# Substitutions at a nanobody interface with a haloarchaeal GYD domain-containing protein

The surface that this binder covers is a helix lying beside the edge of a sheet, with acidic residues around a small greasy patch. It belongs to a GYD domain-containing protein from Halobacteria, and the binder is a nanobody. All structures and binding outcomes here are computed; plausible as they may be, none is a measurement.

Target sequence: MPTYVVLFEKTDEGRTINPEEAQERRQRGVEMVEEVGGEVTALYYGSGRYDIVGIADLPDGEALGKVQTAYESLGLTAIEAWEVFEPAEWNEILEEAPM

Starting nanobody: EVQLQASGGGLVQAGGSLRLSCAASGRSIKNAVVAWFRQAPGKEREFVTAINGRLDVTSYTDSVKGRFTISRDNAKNTVYLEMNSLKPEDTAVYYCATAASTIVRGPRNPEKYDYWGQGTQVTVSS

In silico complex, binder last:
Amino acid sequence: MPTYVVLFEKTDEGRTINPEEAQERRQRGVEMVEEVGGEVTALYYGSGRYDIVGIADLPDGEALGKVQTAYESLGLTAIEAWEVFEPAEWNEILEEAPM
Amino acid sequence: EVQLQASGGGLVQAGGSLRLSCAASGRSIKNAVVAWFRQAPGKEREFVTAINGRLDVTSYTDSVKGRFTISRDNAKNTVYLEMNSLKPEDTAVYYCATAASTIVRGPRNPEKYDYWGQGTQVTVSS
Repeated sequence: MPTYVVLFEKTDEGRTINPEEAQERRQRGVEMVEEVGGEVTALYYGSGRYDIVGIADLPDGEALGKVQTAYESLGLTAIEAWEVFEPAEWNEILEEAPM
Repeated sequence: EVQLQASGGGLVQAGGSLRLSCAASGRSIKNAVVAWFRQAPGKEREFVTAINGRLDVTSYTDSVKGRFTISRDNAKNTVYLEMNSLKPEDTAVYYCATAASTIVRGPRNPEKYDYWGQGTQVTVSS
């Protein structure tokens, strides 16, 4: 199953939610990923350009599009995401790249 | 060595409540994935609920959402399953499980779990 990095930038509204609301949003986001057949494998919170970094397995780009659209509709974050690969997977890509 | 002890099962009437406990020893469950599975007579073991300590999230099979609540007490190294509004179809042996790794991909699949408690019987009469 493809793996995606998911970067979250909080909106002004998203920065005002309390810890209980933040947990509810985290829980709902994980459920959205599960509903499309995926799984969240890591979440990290930070203070850089992005506020939250997640790693998720999703069936395909359509599943990613569904979750991204649904989660952004809450108005609390903007999302950037792309497929990522472990080193062994990347080595296979390099071996098979077009000449 | 990791050991899990499941307890708290019993006989209750439909609409009743029970609280199951899964006490762990040999390893902290703080960052663990701990799951409850159940097995009714003649059926395969099925996923009920899990708590993911690393992500601080829970998941539930659809038939128990809103009725069952999984929680943990890290000081007691114990996971709880609060079962409310019990139905006859909830009758089963309930097992708790955890994995060797704190990262469990596909936590609804019983094959992903390395350590299992003995079952505790829950019987719901109509």

Numbering runs sequentially along each chain as shown. In the starting model, the nanobody's CDR2 lies along target helix residues Q23, R26, Q27 and V30. There, L55 packs on target V40, A42 and L43, while R54 hydrogen-bonds to the backbone of T41. CDR3 reaches target E34, E39, T41 and D57, chiefly through R105, G106 and R108. The starting nanobody is the first working design.

## 1. D56->Y with G106->L

This candidate changes both loops. In CDR2, D56 makes a backbone hydrogen bond to target Q23 and a salt bridge with R26. In CDR3, G106 makes a backbone hydrogen bond to E39.

Under the double variant, interaction with the target is predicted to be strongly disfavoured, so the working design stands. Neither new residue settles into a reliable modelled position. Tyrosine cannot replace aspartate's negative charge opposite R26, and leucine adds bulk where glycine had none; either could contribute, and the pair does not separate them.

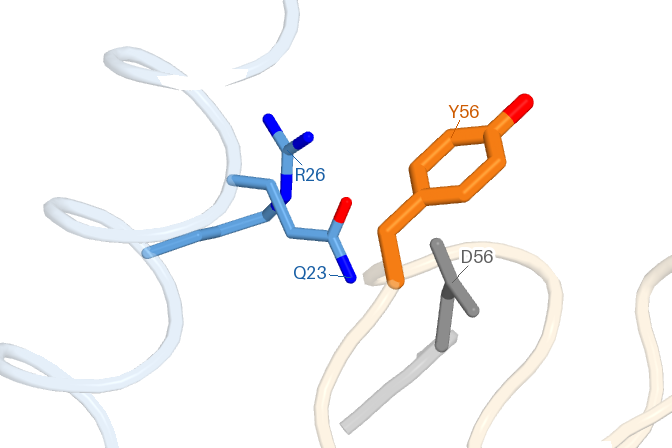
Close-up of D56->Y near target residues Q23 and R26, with the old side chain gray, the new one orange and the target's residues blue. Dashes in these pictures mark polar contacts in a single prediction; only those that persist from model to model count as bonds in the text.

## 2. R105->F

R105, in CDR3, packs on target T41 and forms a salt bridge with D57. This substitution exchanges its long, positively charged side chain for an uncharged aromatic ring.

Relative to the working design, R105->F is predicted to make the nanobody a much poorer binder of the target, and it is not kept. The model gives no dependable placement for F105. The likely reason is charge: phenylalanine cannot form a salt bridge with D57.

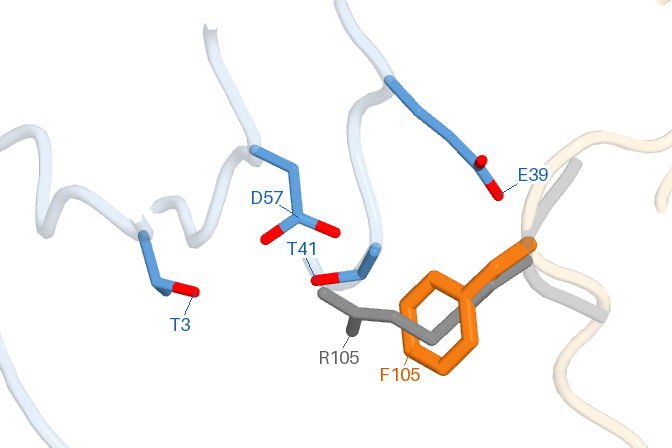
Close-up of R105->F laid onto the earlier design's pose, with target residues T3, E39, T41 and D57.

## 3. A99->P with P107->H

Both substitutions fall in CDR3. A99 has no lasting contact with the target, and P107 only grazes E39.

The model suggests that the pair leaves affinity for the target higher than before, and both substitutions enter the working design. H107 now hydrogen-bonds to target E34 and E39, adds a backbone hydrogen bond to E39 and packs against it. R105 also gains a hydrogen bond to T3. Histidine's polar ring probably suits this acidic spot better than proline, though P99 still touches nothing steadily and its share is unknown.

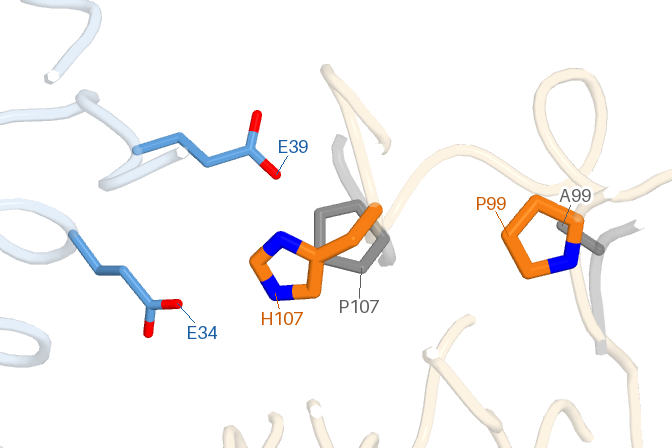
Close-up of P107->H and A99->P, with target residues E34 and E39.

## 4. V57->W with R105->K

V57, in CDR2, packs on target R26, Q27 and V30. R105 now hydrogen-bonds to T3, packs on T41 and forms salt bridges with D57 and E86. The candidate puts a large aromatic residue at 57 and keeps the positive charge at 105.

The predicted grip of this variant on the target loosens greatly, and the working design is unchanged. W57 packs only on V30. K105 keeps T41 and both salt bridges but loses T3. Nearby, R54 loses a hydrogen bond to Y44, and L55 loses a backbone hydrogen bond to R26. Tryptophan's bulk may disturb CDR2, but the effects of the two substitutions cannot be separated.

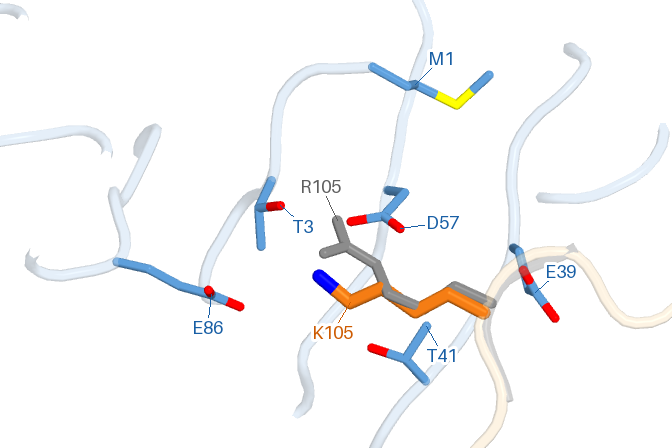
Close-up of R105->K, with target residues M1, T3, E39, T41, D57 and E86.

## 5. S59->T

S59 sits near the end of CDR2 and hydrogen-bonds to target E34. Threonine keeps the hydroxyl group and adds a methyl.

Under the S59->T variant, interaction with the target is predicted to be favoured, and T59 joins the working design. The modelled contact changes in kind: T59 packs against E34 instead of hydrogen-bonding to it. The added methyl may offer more surface for that packing.

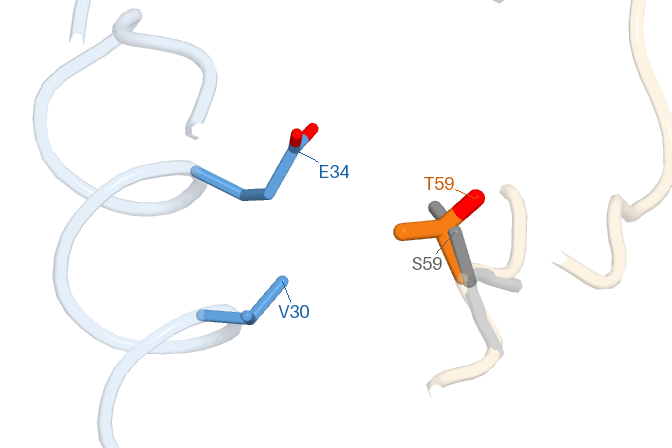
Close-up of S59->T, with target residues V30 and E34.

## 6. H107->K

H107 makes both side-chain and backbone hydrogen bonds to target E39 and packs on it. Lysine brings a full positive charge on a flexible chain.

Relative to the working design, H107->K is predicted to make the nanobody a poorer binder of the target, and H107 stays. K107 gains a salt bridge with E34 and keeps the backbone hydrogen bond to E39, but loses the side-chain hydrogen bond and the packing there. The new charge pair probably does not make up for those losses.

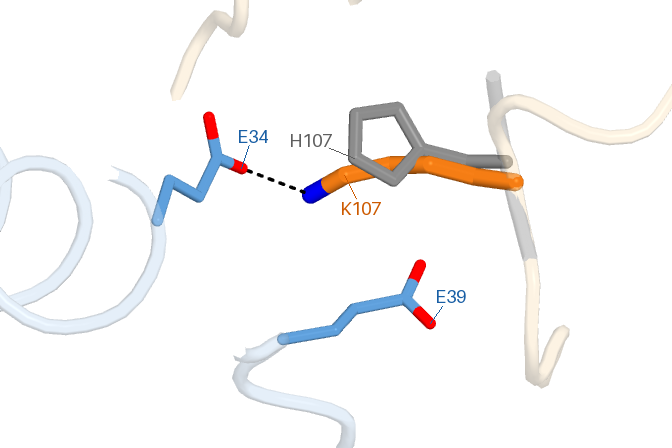
Close-up of H107->K, with target residues E34 and E39.

## 7. T58->V with R105->E

T58, in CDR2, makes a backbone hydrogen bond to target Q27. R105 hydrogen-bonds to T3 and forms salt bridges with D57 and E86. The candidate makes 58 nonpolar and reverses the charge at 105.

The model suggests that this pair leaves affinity for the target far lower than before, and neither substitution is adopted. V58 keeps the backbone hydrogen bond to Q27. E105 sits close to D57, which is also negative, so repulsion is a likely cause.

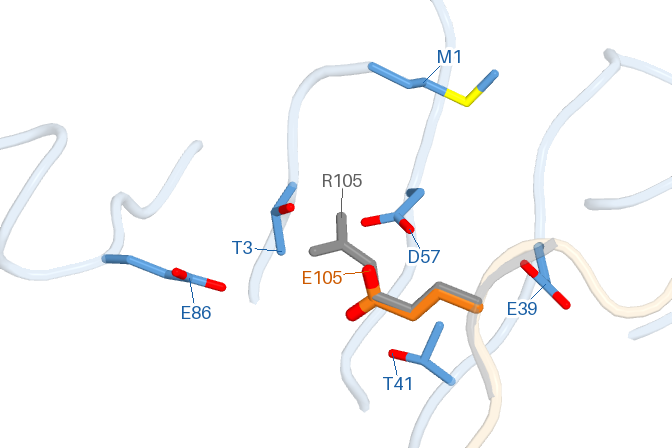
Close-up of R105->E, with target residues M1, T3, E39, T41, D57 and E86.

## 8. R54->T with R105->T

Two arginines are shortened together. R54, in CDR2, hydrogen-bonds to target Y44; R105 holds T3, D57 and E86 as before.

The grip of this double variant on the target is expected to loosen severely, so both arginines remain. Neither threonine has a trustworthy modelled position. Threonine is short and uncharged, so T105 cannot form the salt bridges with D57 and E86; how much the change at 54 matters is unresolved.

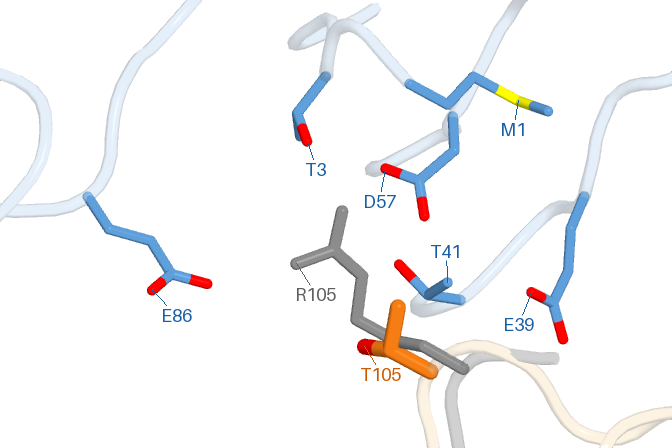
Close-up of R105->T, with target residues M1, T3, E39, T41, D57 and E86.

## 9. V104->I

V104 precedes R105 in CDR3 and lies at the margin of the interface, making only slight contact with target E39 and T41. Isoleucine is also nonpolar and slightly larger.

Under the V104->I variant, interaction with the target is predicted to be essentially unaffected, and the working design keeps V104. I104 makes the same marginal contacts, which fits so small a change in size.

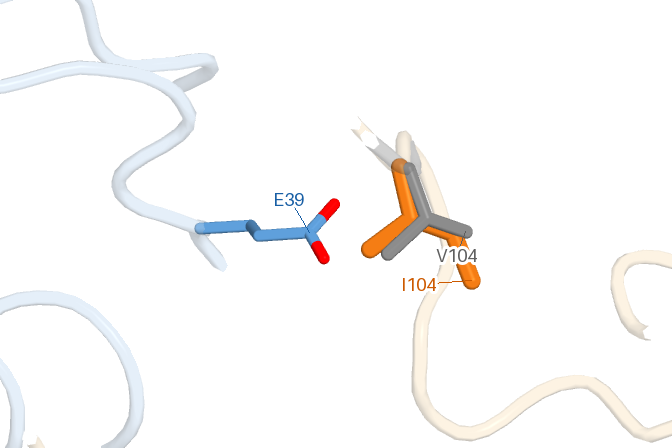
Close-up of V104->I, with target residue E39.

## 10. R105->Y

Here R105, with its hydrogen bond to target T3 and salt bridges with D57 and E86, gives way to tyrosine, which is aromatic and polar but uncharged.

Relative to the working design, R105->Y is predicted to make the nanobody a much poorer binder of the target, and R105 is retained. Y105 packs on T41, but the contacts with T3, D57 and E86 are gone. Packing on T41 probably cannot replace the lost charge pairing.

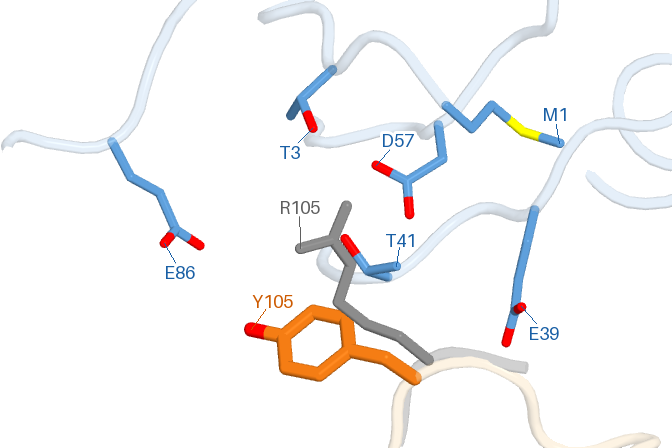
Close-up of R105->Y, with target residues M1, T3, E39, T41, D57 and E86.

## 11. D56->L with V57->A

These neighbours lie in CDR2 against the target helix. D56 makes a backbone hydrogen bond to Q23 and a salt bridge with R26; V57 packs on R26, Q27 and V30.

The model suggests that the pair leaves affinity for the target higher than before, and both substitutions enter the working design. L56 keeps the backbone hydrogen bond to Q23 but not the salt bridge, and A57 packs only on V30. The listed contacts shrink, so they do not explain the gain, nor do they show which substitution brings it.

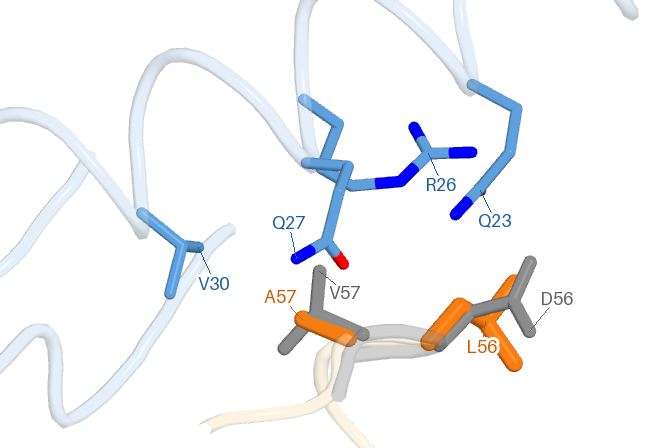
Close-up of V57->A and D56->L, with target residues Q23, R26, Q27 and V30.

## 12. R105->E

This candidate tests the charge reversal at 105 alone. R105 still hydrogen-bonds to target T3 and forms salt bridges with D57 and E86.

The predicted grip of the R105->E variant on the target loosens drastically, and the arginine stays. The model finds no secure position for E105. A negative side chain facing D57 and E86 should be repelled where arginine is attracted.

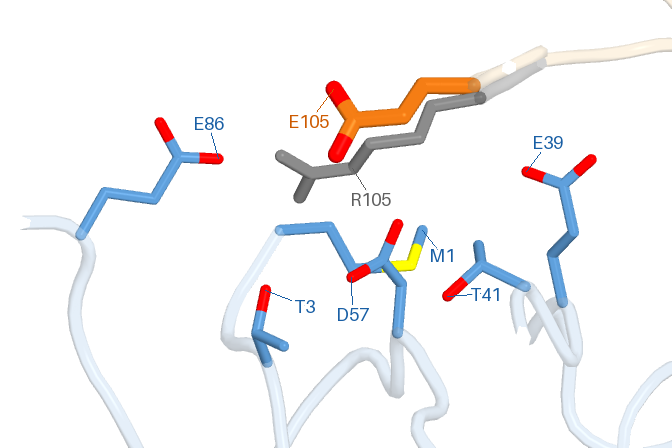
Close-up of R105->E laid onto the earlier design's pose, with target residues M1, T3, E39, T41, D57 and E86.

## 13. L55->Q

L55, in CDR2, packs on target V40, A42 and L43. Glutamine is similar in length but polar.

Under the L55->Q variant, interaction with the target is predicted to be strongly disfavoured, and L55 is kept. The placement of Q55 is uncertain. A polar amide is probably a poor match for a patch made of valine, alanine and leucine.

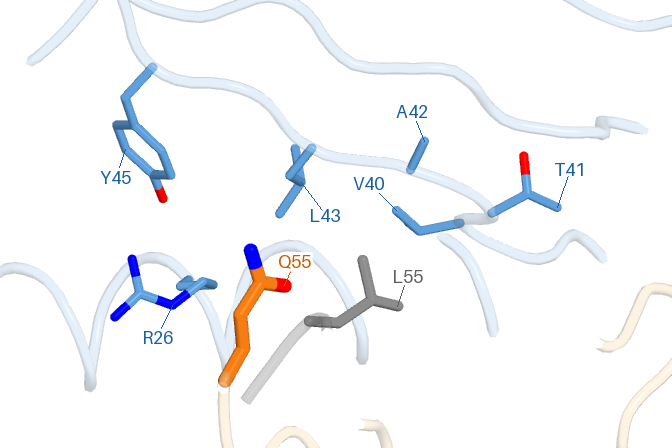
Close-up of L55->Q laid onto the earlier design's pose, with target residues R26, V40, T41, A42, L43 and Y45.

## 14. G106->P

G106 sits in CDR3 between R105 and H107 and makes a backbone hydrogen bond to target E39. Proline replaces the most flexible residue with a rigid one.

Relative to the working design, G106->P is predicted to make the nanobody a much poorer binder of the target, so the glycine remains. P106 cannot be placed with confidence. Proline's rigid ring may prevent the backbone from adopting the shape that glycine allows.

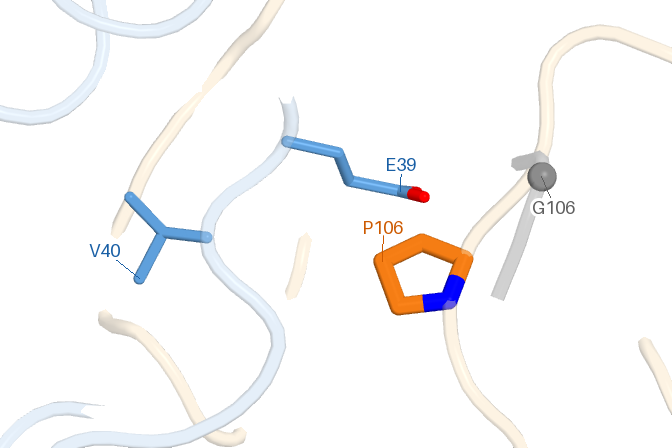
Close-up of G106->P laid onto the earlier design's pose, with target residues E39 and V40.

## 15. N31->T with H107->P

N31, in CDR1, has no lasting contact with the target. H107 hydrogen-bonds to E39 through both side chain and backbone, and packs on it.

The model suggests that this pair leaves affinity for the target far lower than before, and the working design stays intact. T31 also lacks a steady contact. P107 still packs on E39 but loses both hydrogen bonds, a plausible cause since proline's side chain cannot form one. The part played by N31->T remains open.

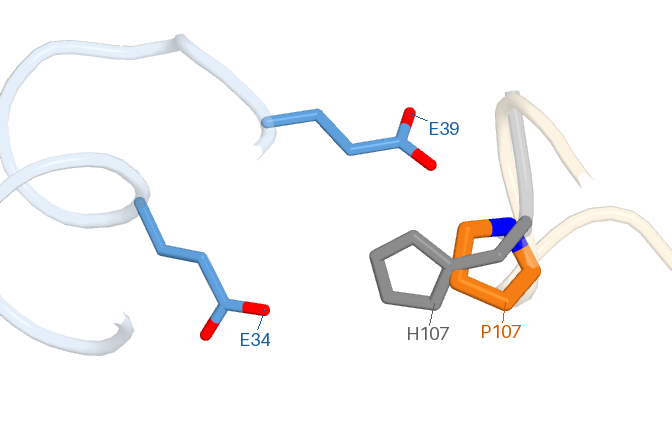
Close-up of H107->P, with target residues E34 and E39.

## 16. L56->V with R108->Q

L56 makes a backbone hydrogen bond to target Q23 in CDR2, while R108 forms a salt bridge with E34 from CDR3. Valine is a smaller nonpolar residue; glutamine is polar but uncharged.

The predicted grip of this variant on the target loosens, and neither substitution is carried forward. V56 keeps its backbone hydrogen bond, Q108 hydrogen-bonds to E34, and R105 additionally packs on T41. Losing the charge attraction between R108 and E34 may weaken binding, but a contribution from position 56 cannot be excluded.

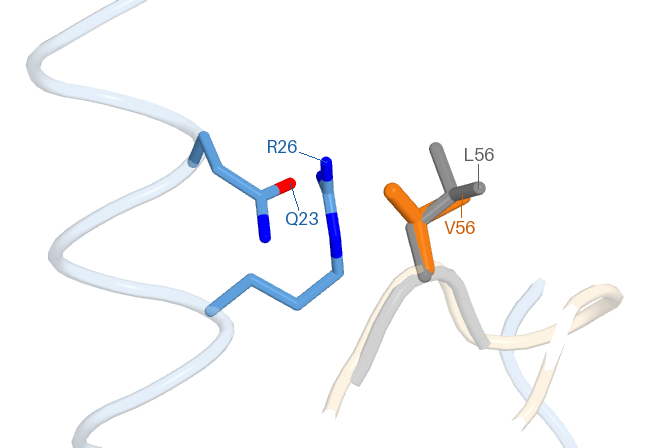
Close-up of L56->V, with target residues Q23 and R26.

## 17. T59->S with H107->K

T59 packs on target E34, and H107 hydrogen-bonds to and packs on E39. This candidate returns serine to 59 and places lysine at 107.

Under the double variant, interaction with the target is predicted to be disfavoured, and the working design is unchanged. S59 hydrogen-bonds to E34, K107 forms salt bridges with E34 and E39 while keeping its backbone hydrogen bond to E39, and R105 also packs on T41. Extra charge pairing again seems not to make up for histidine's contacts, although the change at 59 may contribute.

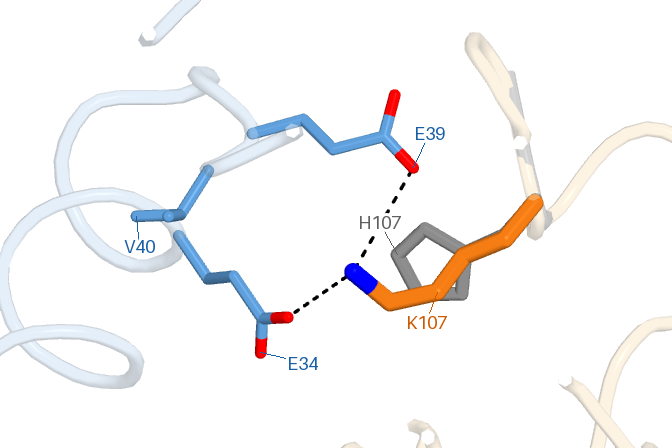
Close-up of H107->K, with target residues E34, E39 and V40.

## The final design

The best design overall carries D56->L, V57->A, S59->T, A99->P and P107->H. It is predicted to bind far better than the starting nanobody, with moderate confidence in the modelled interface.

Final nanobody: EVQLQASGGGLVQAGGSLRLSCAASGRSIKNAVVAWFRQAPGKEREFVTAINGRLLATTYTDSVKGRFTISRDNAKNTVYLEMNSLKPEDTAVYYCATPASTIVRGHRNPEKYDYWGQGTQVTVSS

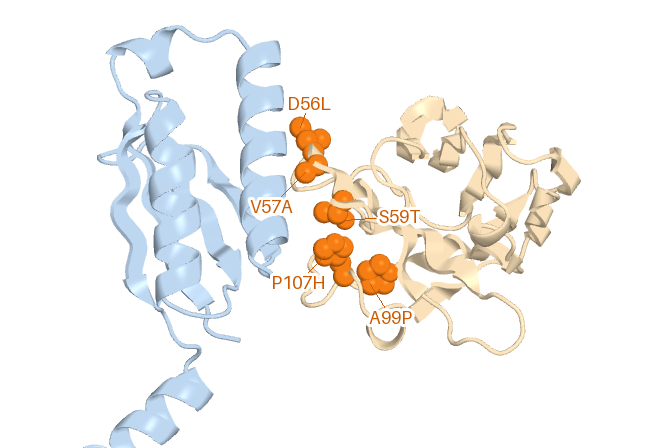
The whole final complex, with the target pale blue, the binder pale orange and the side chains that differ from the start shown as orange spheres.

## What this target wants from a binder

The predictions favor arginine at binder position 105, where it can pair with target D57 and E86 and reach T3. Phenylalanine, tyrosine and glutamate each fare much worse there alone. Threonine and lysine do so only alongside other changes, so lysine is not clearly excluded.

Position 55 favors a nonpolar side chain such as leucine against V40, A42 and L43; polar glutamine is best avoided. Position 106 favors glycine, with proline disfavoured on its own and leucine only in a pair.

At 107, histidine is the best residue tried beside E39. Lysine is worse alone, and proline looks worse in combination. Threonine is preferred to serine at 59, next to E34. An arginine at 108 suits the negative charge of E34, though its replacement was tested only with another change.

Along the helix, leucine at 56 and alanine at 57 are favored as a pair, for reasons the contacts leave unclear. Tryptophan at 57 and tyrosine at 56 appear only in losing pairs, so caution there is reasonable but unproven. Valine and isoleucine are interchangeable at 104, on the interface's margin.

Overall, the predictions favor positive charge facing the acidic residues, a greasy contact on the small nonpolar patch, and a flexible glycine between the two CDR3 anchors at 105 and 107.